Student: One arginine on the target meets all three helices of the starting binder. What protein is it part of?

Tutor: A predicted 3'-5' exonuclease PolB-like domain-containing protein from Bacteroidota. All structures and outcomes here come from prediction, so real binding may differ.

Student: The target sequence is MLNNVALDQLLLLDIETTPLTASFDHLPDELQALWLEKNAKTAPESENAFENFNERAGLLAEFGRIVCISAGFFFTENGHYQLRIKSFYGNDEKELLSGFLELTHKFFTRHPRFQFAGHNIREFDIPYICRRALINGLSLPVSLQLNNFKPWEQPLLDTMQLWRFGEFRNYTSLKLLAAVMGIPTPKDDIDGSMVGKVYWETGDVKRIADYCQKDVLTVAQLLLKFKGLPLIEKDGISIVA

The starting binder is DDEKEELYNKLLQEFMKALFVDSDSDGDDDDEIEEDLEIAKEIVKKDVGDSDDVEEIYNRLARRFRRR

This is the structural model for those sequences.
Amino acid sequence: MLNNVALDQLLLLDIETTPLTASFDHLPDELQALWLEKNAKTAPESENAFENFNERAGLLAEFGRIVCISAGFFFTENGHYQLRIKSFYGNDEKELLSGFLELTHKFFTRHPRFQFAGHNIREFDIPYICRRALINGLSLPVSLQLNNFKPWEQPLLDTMQLWRFGEFRNYTSLKLLAAVMGIPTPKDDIDGSMVGKVYWETGDVKRIADYCQKDVLTVAQLLLKFKGLPLIEKDGISIVA
Amino acid sequence: DDEKEELYNKLLQEFMKALFVDSDSDGDDDDEIEEDLEIAKEIVKKDVGDSDDVEEIYNRLARRFRRR
Repeated sequence: MLNNVALDQLLLLDIETTPLTASFDHLPDELQALWLEKNAKTAPESENAFENFNERAGLLAEFGRIVCISAGFFFTENGHYQLRIKSFYGNDEKELLSGFLELTHKFFTRHPRFQFAGHNIREFDIPYICRRALINGLSLPVSLQLNNFKPWEQPLLDTMQLWRFGEFRNYTSLKLLAAVMGIPTPKDDIDGSMVGKVYWETGDVKRIADYCQKDVLTVAQLLLKFKGLPLIEKDGISIVA
Repeated sequence: DDEKEELYNKLLQEFMKALFVDSDSDGDDDDEIEEDLEIAKEIVKKDVGDSDDVEEIYNRLARRFRRR
């Protein structure tokens, strides 16, 4: 599988997001009204818009923001694939986005036919990045101007979509897919649903970045499994803060 | 030839790795590209030795990025 994919031409990515504010009450009044209108359409029987906000707002680019983007790059050393990961994270969303978009541009200039790679990035990470970039007044690099591509020519390698094998509406989580494929996943003290809580209650963005980096590694290991190649060993992983 | 293609990929790989470093670059983007290419060349030289092939491949990459 993936015989025609050059791993060293992939820019792996994962994002972590949080609600725009610590609670629904802290949203500007106009956004509060728009959230209630949206919540009524999607969960009309939910009696707690405040709890729905804390759990779900981070999934929507209009009501959430990016806290961390982690990017990964395959290279070879002594005949073995290795992975280097860099995270862009913090309280200043425009600054972290600017850094990631700059890396994306530089990666494009050095590998014009590169693809973004990740799990569910076509439906979540990539649109979220594009939407938050525009909201922050940033320009999109050529590789993220997705409307200029035919849908099947977009530079996106999505492991969730690869696992569909033509089945419509197959949404397999990265955690489940890694477990089934026998990829060791280190025990983590948080999961994706806890990112908003960690951010607003503790401000520990480094802990969020550590979690984000593990998902990039898991995607890298999954791609190696799909190609029938050996997994990356612990000493083949390097993290740039 | 296969040996030169491997050298090209090795040099390009070191050039790409420079994008993933813990550094606060204050330099111009053009200066950063030149610096990254020189560093990549020196790393490759340490690994495979100083040769005309290394300089040839370095110049090929430098020409590619000077057009931008």

That arginine is target Arg110. In binder helix 1, Phe15 rests against it, and Leu19 touches target Leu103, Lys106, Phe107 and Arg110. What does Phe15His/Leu19His do?

Tutor: It brings a large predicted loss, with no reliable binding pose. Polar histidines probably replace these hydrophobic contacts poorly, though either could be responsible.

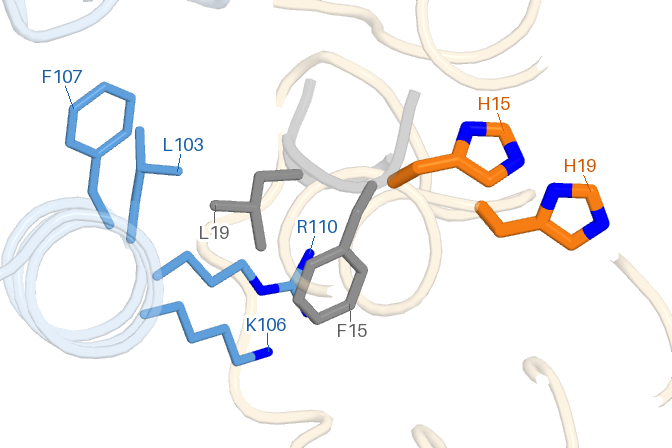
Phe15His/Leu19His overlaid on the reference pose near target Leu103, Lys106, Phe107 and Arg110, with old side chains gray, new ones orange and target residues blue. In every panel, a dashed line is a polar contact in that particular model; only those that persist from model to model count as bonds in the text.

Student: Binder Asp22, in a loop, grazes target Val240 and Ala241. How about Leu19Ala/Asp22Asn?

Tutor: Predicted affinity is lower, and the placement is uncertain. Alanine may leave leucine's space unfilled, but the lost charge at 22 could also matter.

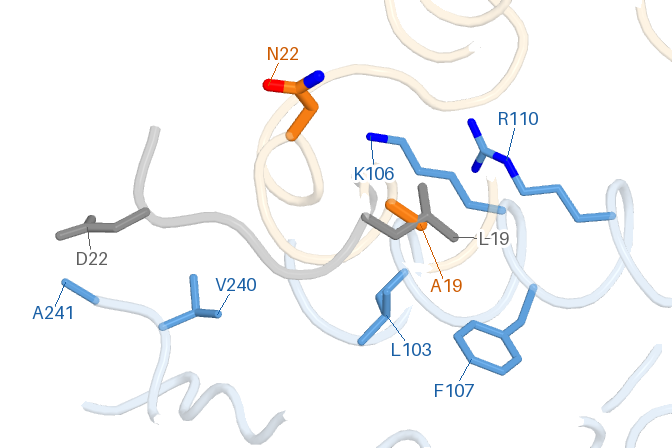
Leu19Ala/Asp22Asn with target Leu103, Phe107, Val240 and Ala241.

Student: The binder's loop residue Phe20 nestles among target Leu11, Ala71, Gly72, Phe73, Arg84, Leu103 and Phe107. And Phe20Tyr?

Tutor: That candidate is predicted to bind far more weakly, with no dependable pose. This mostly nonpolar pocket probably lacks room or a hydrogen-bond partner for the added hydroxyl.

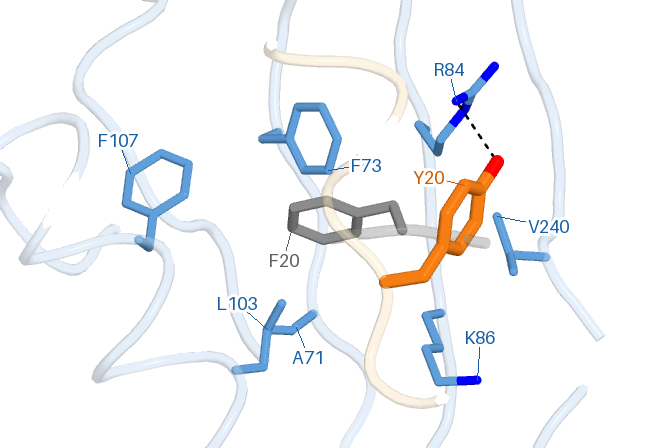
Phe20Tyr among target Ala71, Phe73, Leu103 and Phe107.

Student: Binder Met16 touches target Phe73, Phe107, Arg110 and His111, while Arg64 in helix 3 hydrogen-bonds to Arg110's backbone. What about Met16Tyr/Arg64Ala?

Tutor: The modelled interface deteriorates sharply, leaving the pose unresolved. A rigid ring may not fit where methionine bends, and alanine cannot make arginine's side-chain bond.

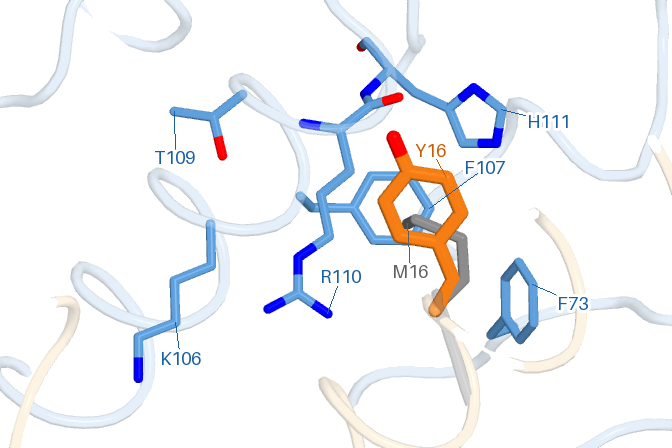
Met16Tyr overlaid on the reference pose near target Phe73, Phe107 and His111.

Student: Binder Leu12 lies against target His111. What happens with Leu12Ser/Leu19Trp?

Tutor: The pair is predicted to destabilize the complex greatly, and no clear pose emerges. Tryptophan may crowd the site, while serine offers His111 little nonpolar surface.

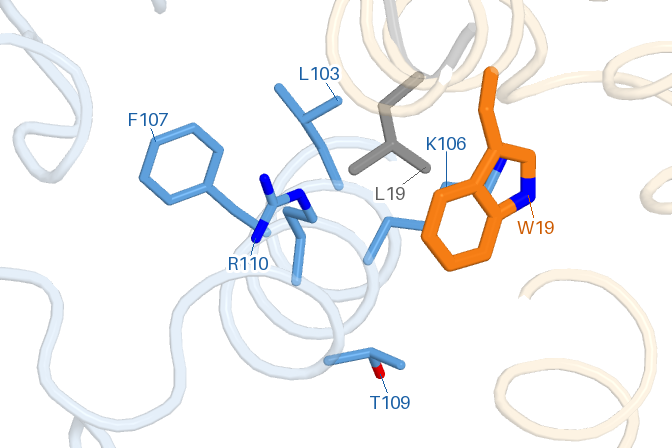
Leu19Trp beside target Leu103, Lys106, Phe107 and Arg110.

Student: Phe15 also hydrogen-bonds to target Arg110 through its backbone. How does Phe15Leu fare?

Tutor: Predicted affinity is about the same, so the reference stays. Leucine still rests against Arg110, though the hydrogen bond goes and binder Lys17 shifts away from target Phe73 and Arg84. An aromatic ring seems dispensable here.

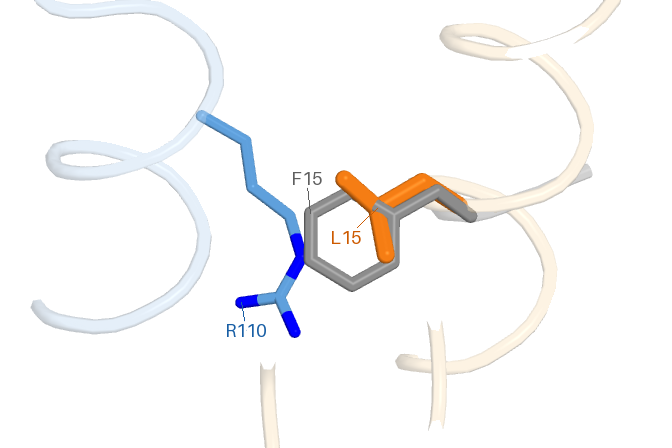
Phe15Leu beside target Arg110.

Student: Phe65, in binder helix 3, also leans on Arg110. What of Phe65Tyr?

Tutor: It gives a predicted gain and becomes the reference. Tyrosine keeps the contact and adds a hydrogen bond to Arg110's backbone, probably through its hydroxyl. That may explain the gain, even though binder Leu19 loses touch with target Leu103.

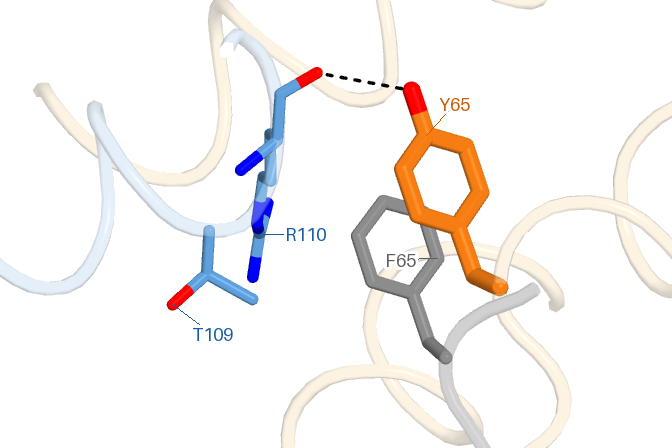
Phe65Tyr near target Thr109 and Arg110.

Student: Ile33, in binder helix 2, only brushes target Thr109 and Arg110. What does Phe15Ile/Ile33Val do?

Tutor: Predicted affinity falls steeply, with no trustworthy pose. Since leucine is tolerated at 15, isoleucine's branching near the backbone may suit the helix less well, or the smaller valine may loosen the binder's core.

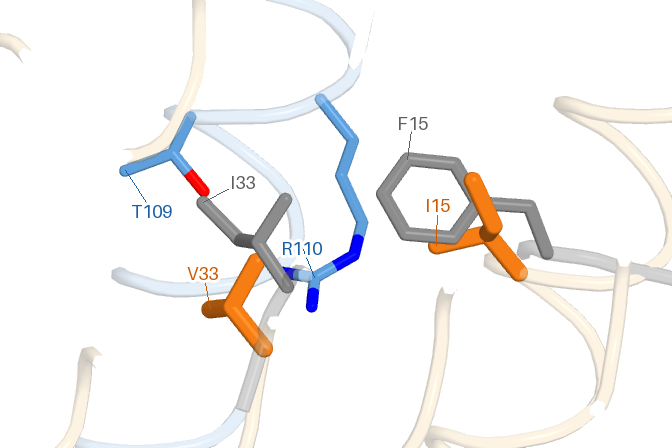
Phe15Ile/Ile33Val near target Thr109 and Arg110.

Student: Lys17, in binder helix 1, touches target Phe73 and Phe75 near positively charged Arg84. Asp29, in helix 2, grazes target His105. How about Lys17Leu/Asp29Glu?

Tutor: This candidate is predicted to bind much more tightly and becomes the reference. Leu17 contacts both rings and Arg84, and Glu29 hydrogen-bonds to His105. Binder Leu19 regains target Leu103, while Phe20 loses target Gly72. Removing charge repulsion and lengthening the acid's reach could both help, but their shares are unknown.

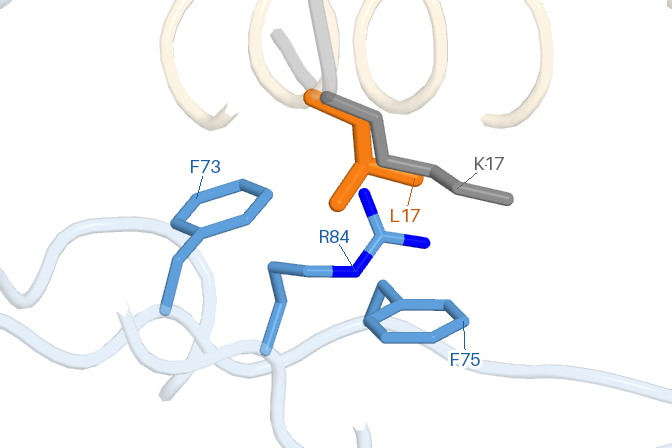
Lys17Leu with target Phe73, Phe75 and Arg84.

Student: In helix 3, binder Leu61 has no steady target contact, and Arg64 now just skims Arg110. And Leu61Met/Arg64Tyr?

Tutor: A large predicted loss follows, with the binder's position uncertain. Those sparse contacts don't explain it, though the helix's own packing might be disturbed.

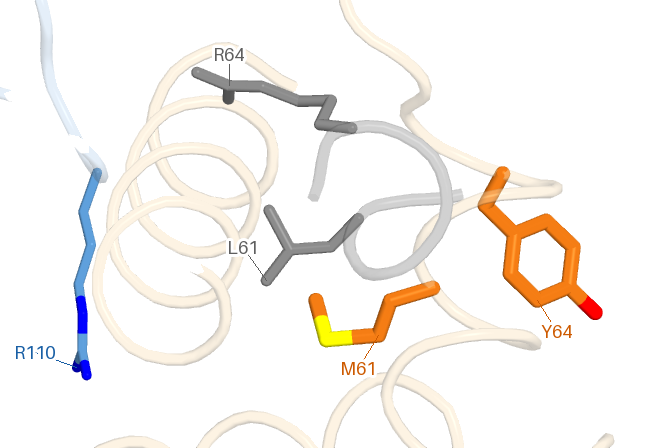
Leu61Met/Arg64Tyr overlaid on the reference pose near target Arg110.

Student: The binder's loop residue Gly27 makes no lasting target contact, while Asp36 in helix 2 forms a salt bridge with Arg110. What about Gly27Leu/Asp36Glu?

Tutor: The pair is predicted to destabilize the complex severely, and no convincing pose remains. The longer acid may misalign the bridge, or the loop may need glycine's flexibility.

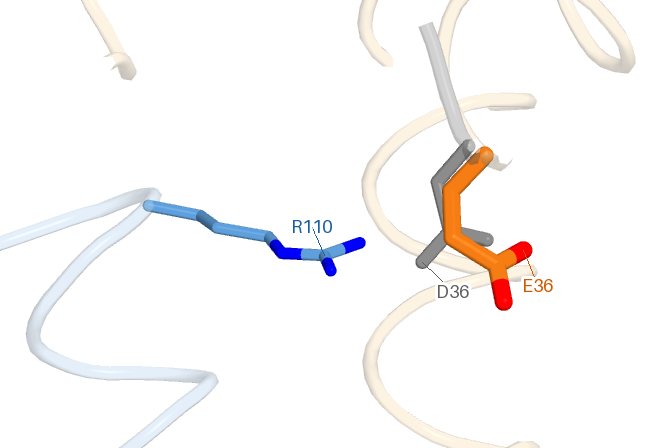
Asp36Glu overlaid on the reference pose beside target Arg110.

Student: Neither Asn59 nor Arg67, in binder helix 3, steadily touches the target. What does Asn59Gln/Arg67Asn do?

Tutor: The modelled interface improves, making this the reference. Neither new residue makes steady contact either, but binder Leu12 regains target His111, a contact that had lapsed, and binder Arg68 meets target Thr109. The effect is presumably indirect.

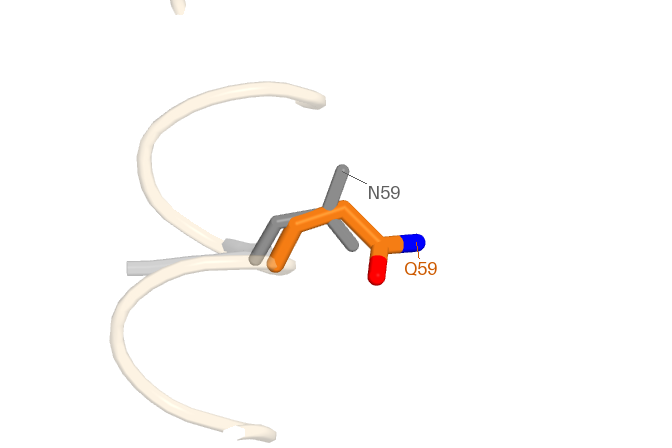
Asn59Gln, with no target residue close enough to be drawn.

Student: Binder Asp22 now rests on target Ala241, and Leu19 keeps its original neighbours. How does Leu19Asp/Asp22Phe fare?

Tutor: It is predicted to bind far more weakly, without a settled pose. Burying a charge against target Leu103 and Phe107 is probably costly, although the bulky ring at 22 may contribute.

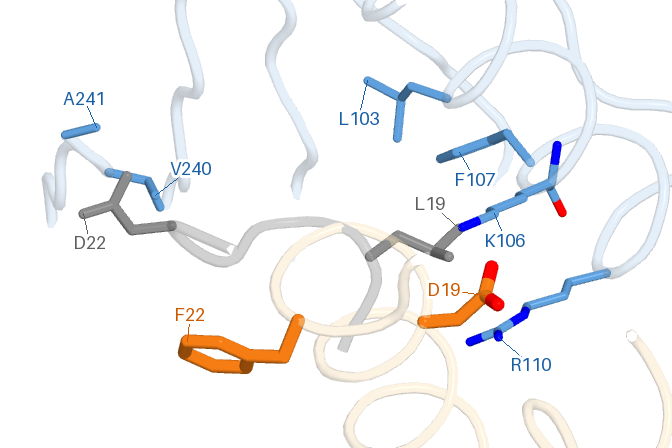
Leu19Asp/Asp22Phe overlaid on the reference pose near target Leu103, Phe107, Val240 and Ala241.

Student: Binder Met16 still reaches target Phe73, Phe107, Arg110 and His111, and Glu29 now hydrogen-bonds to target His105 and Thr109. What of Met16Ile/Glu29Asp?

Tutor: Predicted affinity is much lower. Ile16 loses Arg110, Asp29 gives up its hydrogen bonds and only grazes His105, and binder Leu12 leaves His111. Both new side chains may simply be too short.

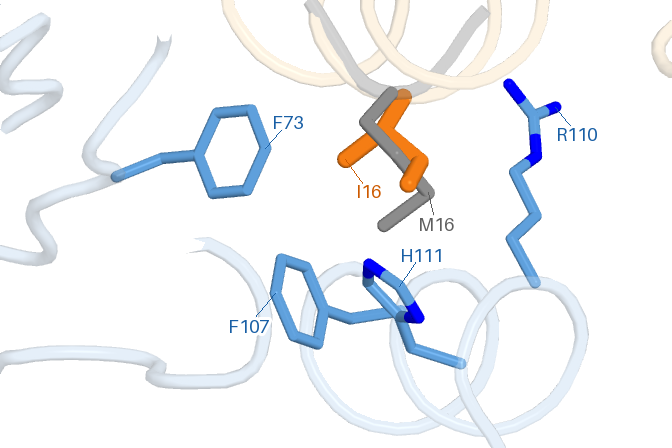
Met16Ile with target Phe73, Phe107, Arg110 and His111.

Student: Gln13, in binder helix 1, touches target Phe75 and hydrogen-bonds to target Thr76, including its backbone. And Gln13Glu?

Tutor: That is a large predicted loss. Glutamate keeps the same contacts, so they don't explain it. A negative charge may be unwelcome so near target Glu77.

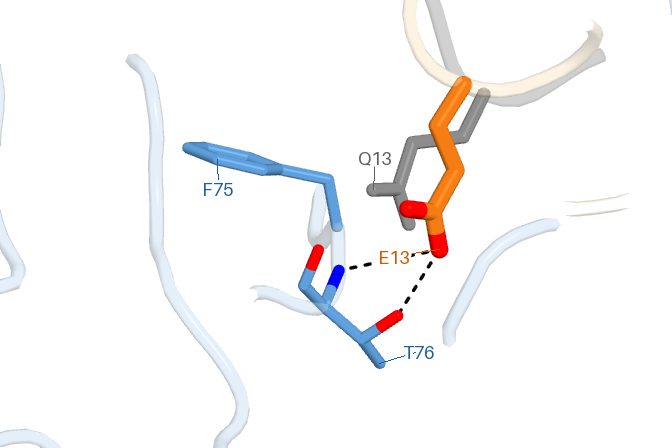
Gln13Glu beside target Phe75 and Thr76.

Student: Which design comes out best overall?

Tutor: The one carrying Lys17Leu/Asp29Glu/Asn59Gln/Phe65Tyr/Arg67Asn, whose predicted affinity is far higher than the starting binder's.

Its sequence is DDEKEELYNKLLQEFMLALFVDSDSDGDEDDEIEEDLEIAKEIVKKDVGDSDDVEEIYQRLARRYRNR

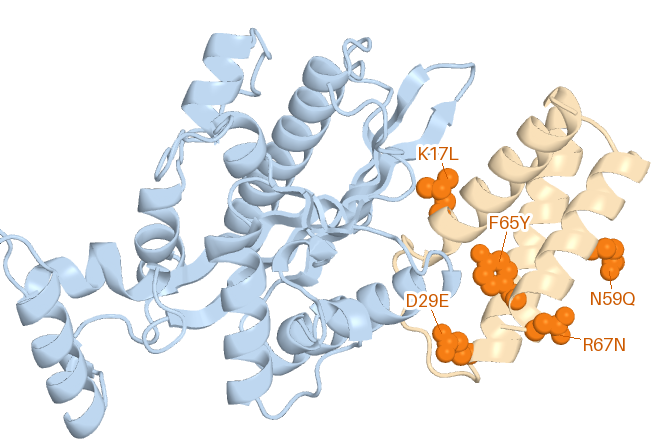
The whole final complex, with the target pale blue, the binder pale orange and side chains that differ from the start as orange spheres.

Student: So what does this target want from a binder?

Tutor: The predictions favor a closely fitted hydrophobic centre: binder Met16, Leu19 and Phe20 against the patch around target Phe73, Leu103 and Phe107, with Leu17 beside Phe75 and Arg84. Around target Arg110, they favor phenylalanine or leucine at binder position 15, aspartate at 36 for the salt bridge, and tyrosine at 65 to bond to the backbone. At the edges, they favor neutral Gln13 by target Thr76 and the longer acid, Glu29, by target His105 and Thr109.

They disfavor a hydroxyl on Phe20 and a negative charge at 13. Polar, smaller or bulkier residues at 19, and replacements for Met16, also look best avoided, though that evidence comes only from paired mutations.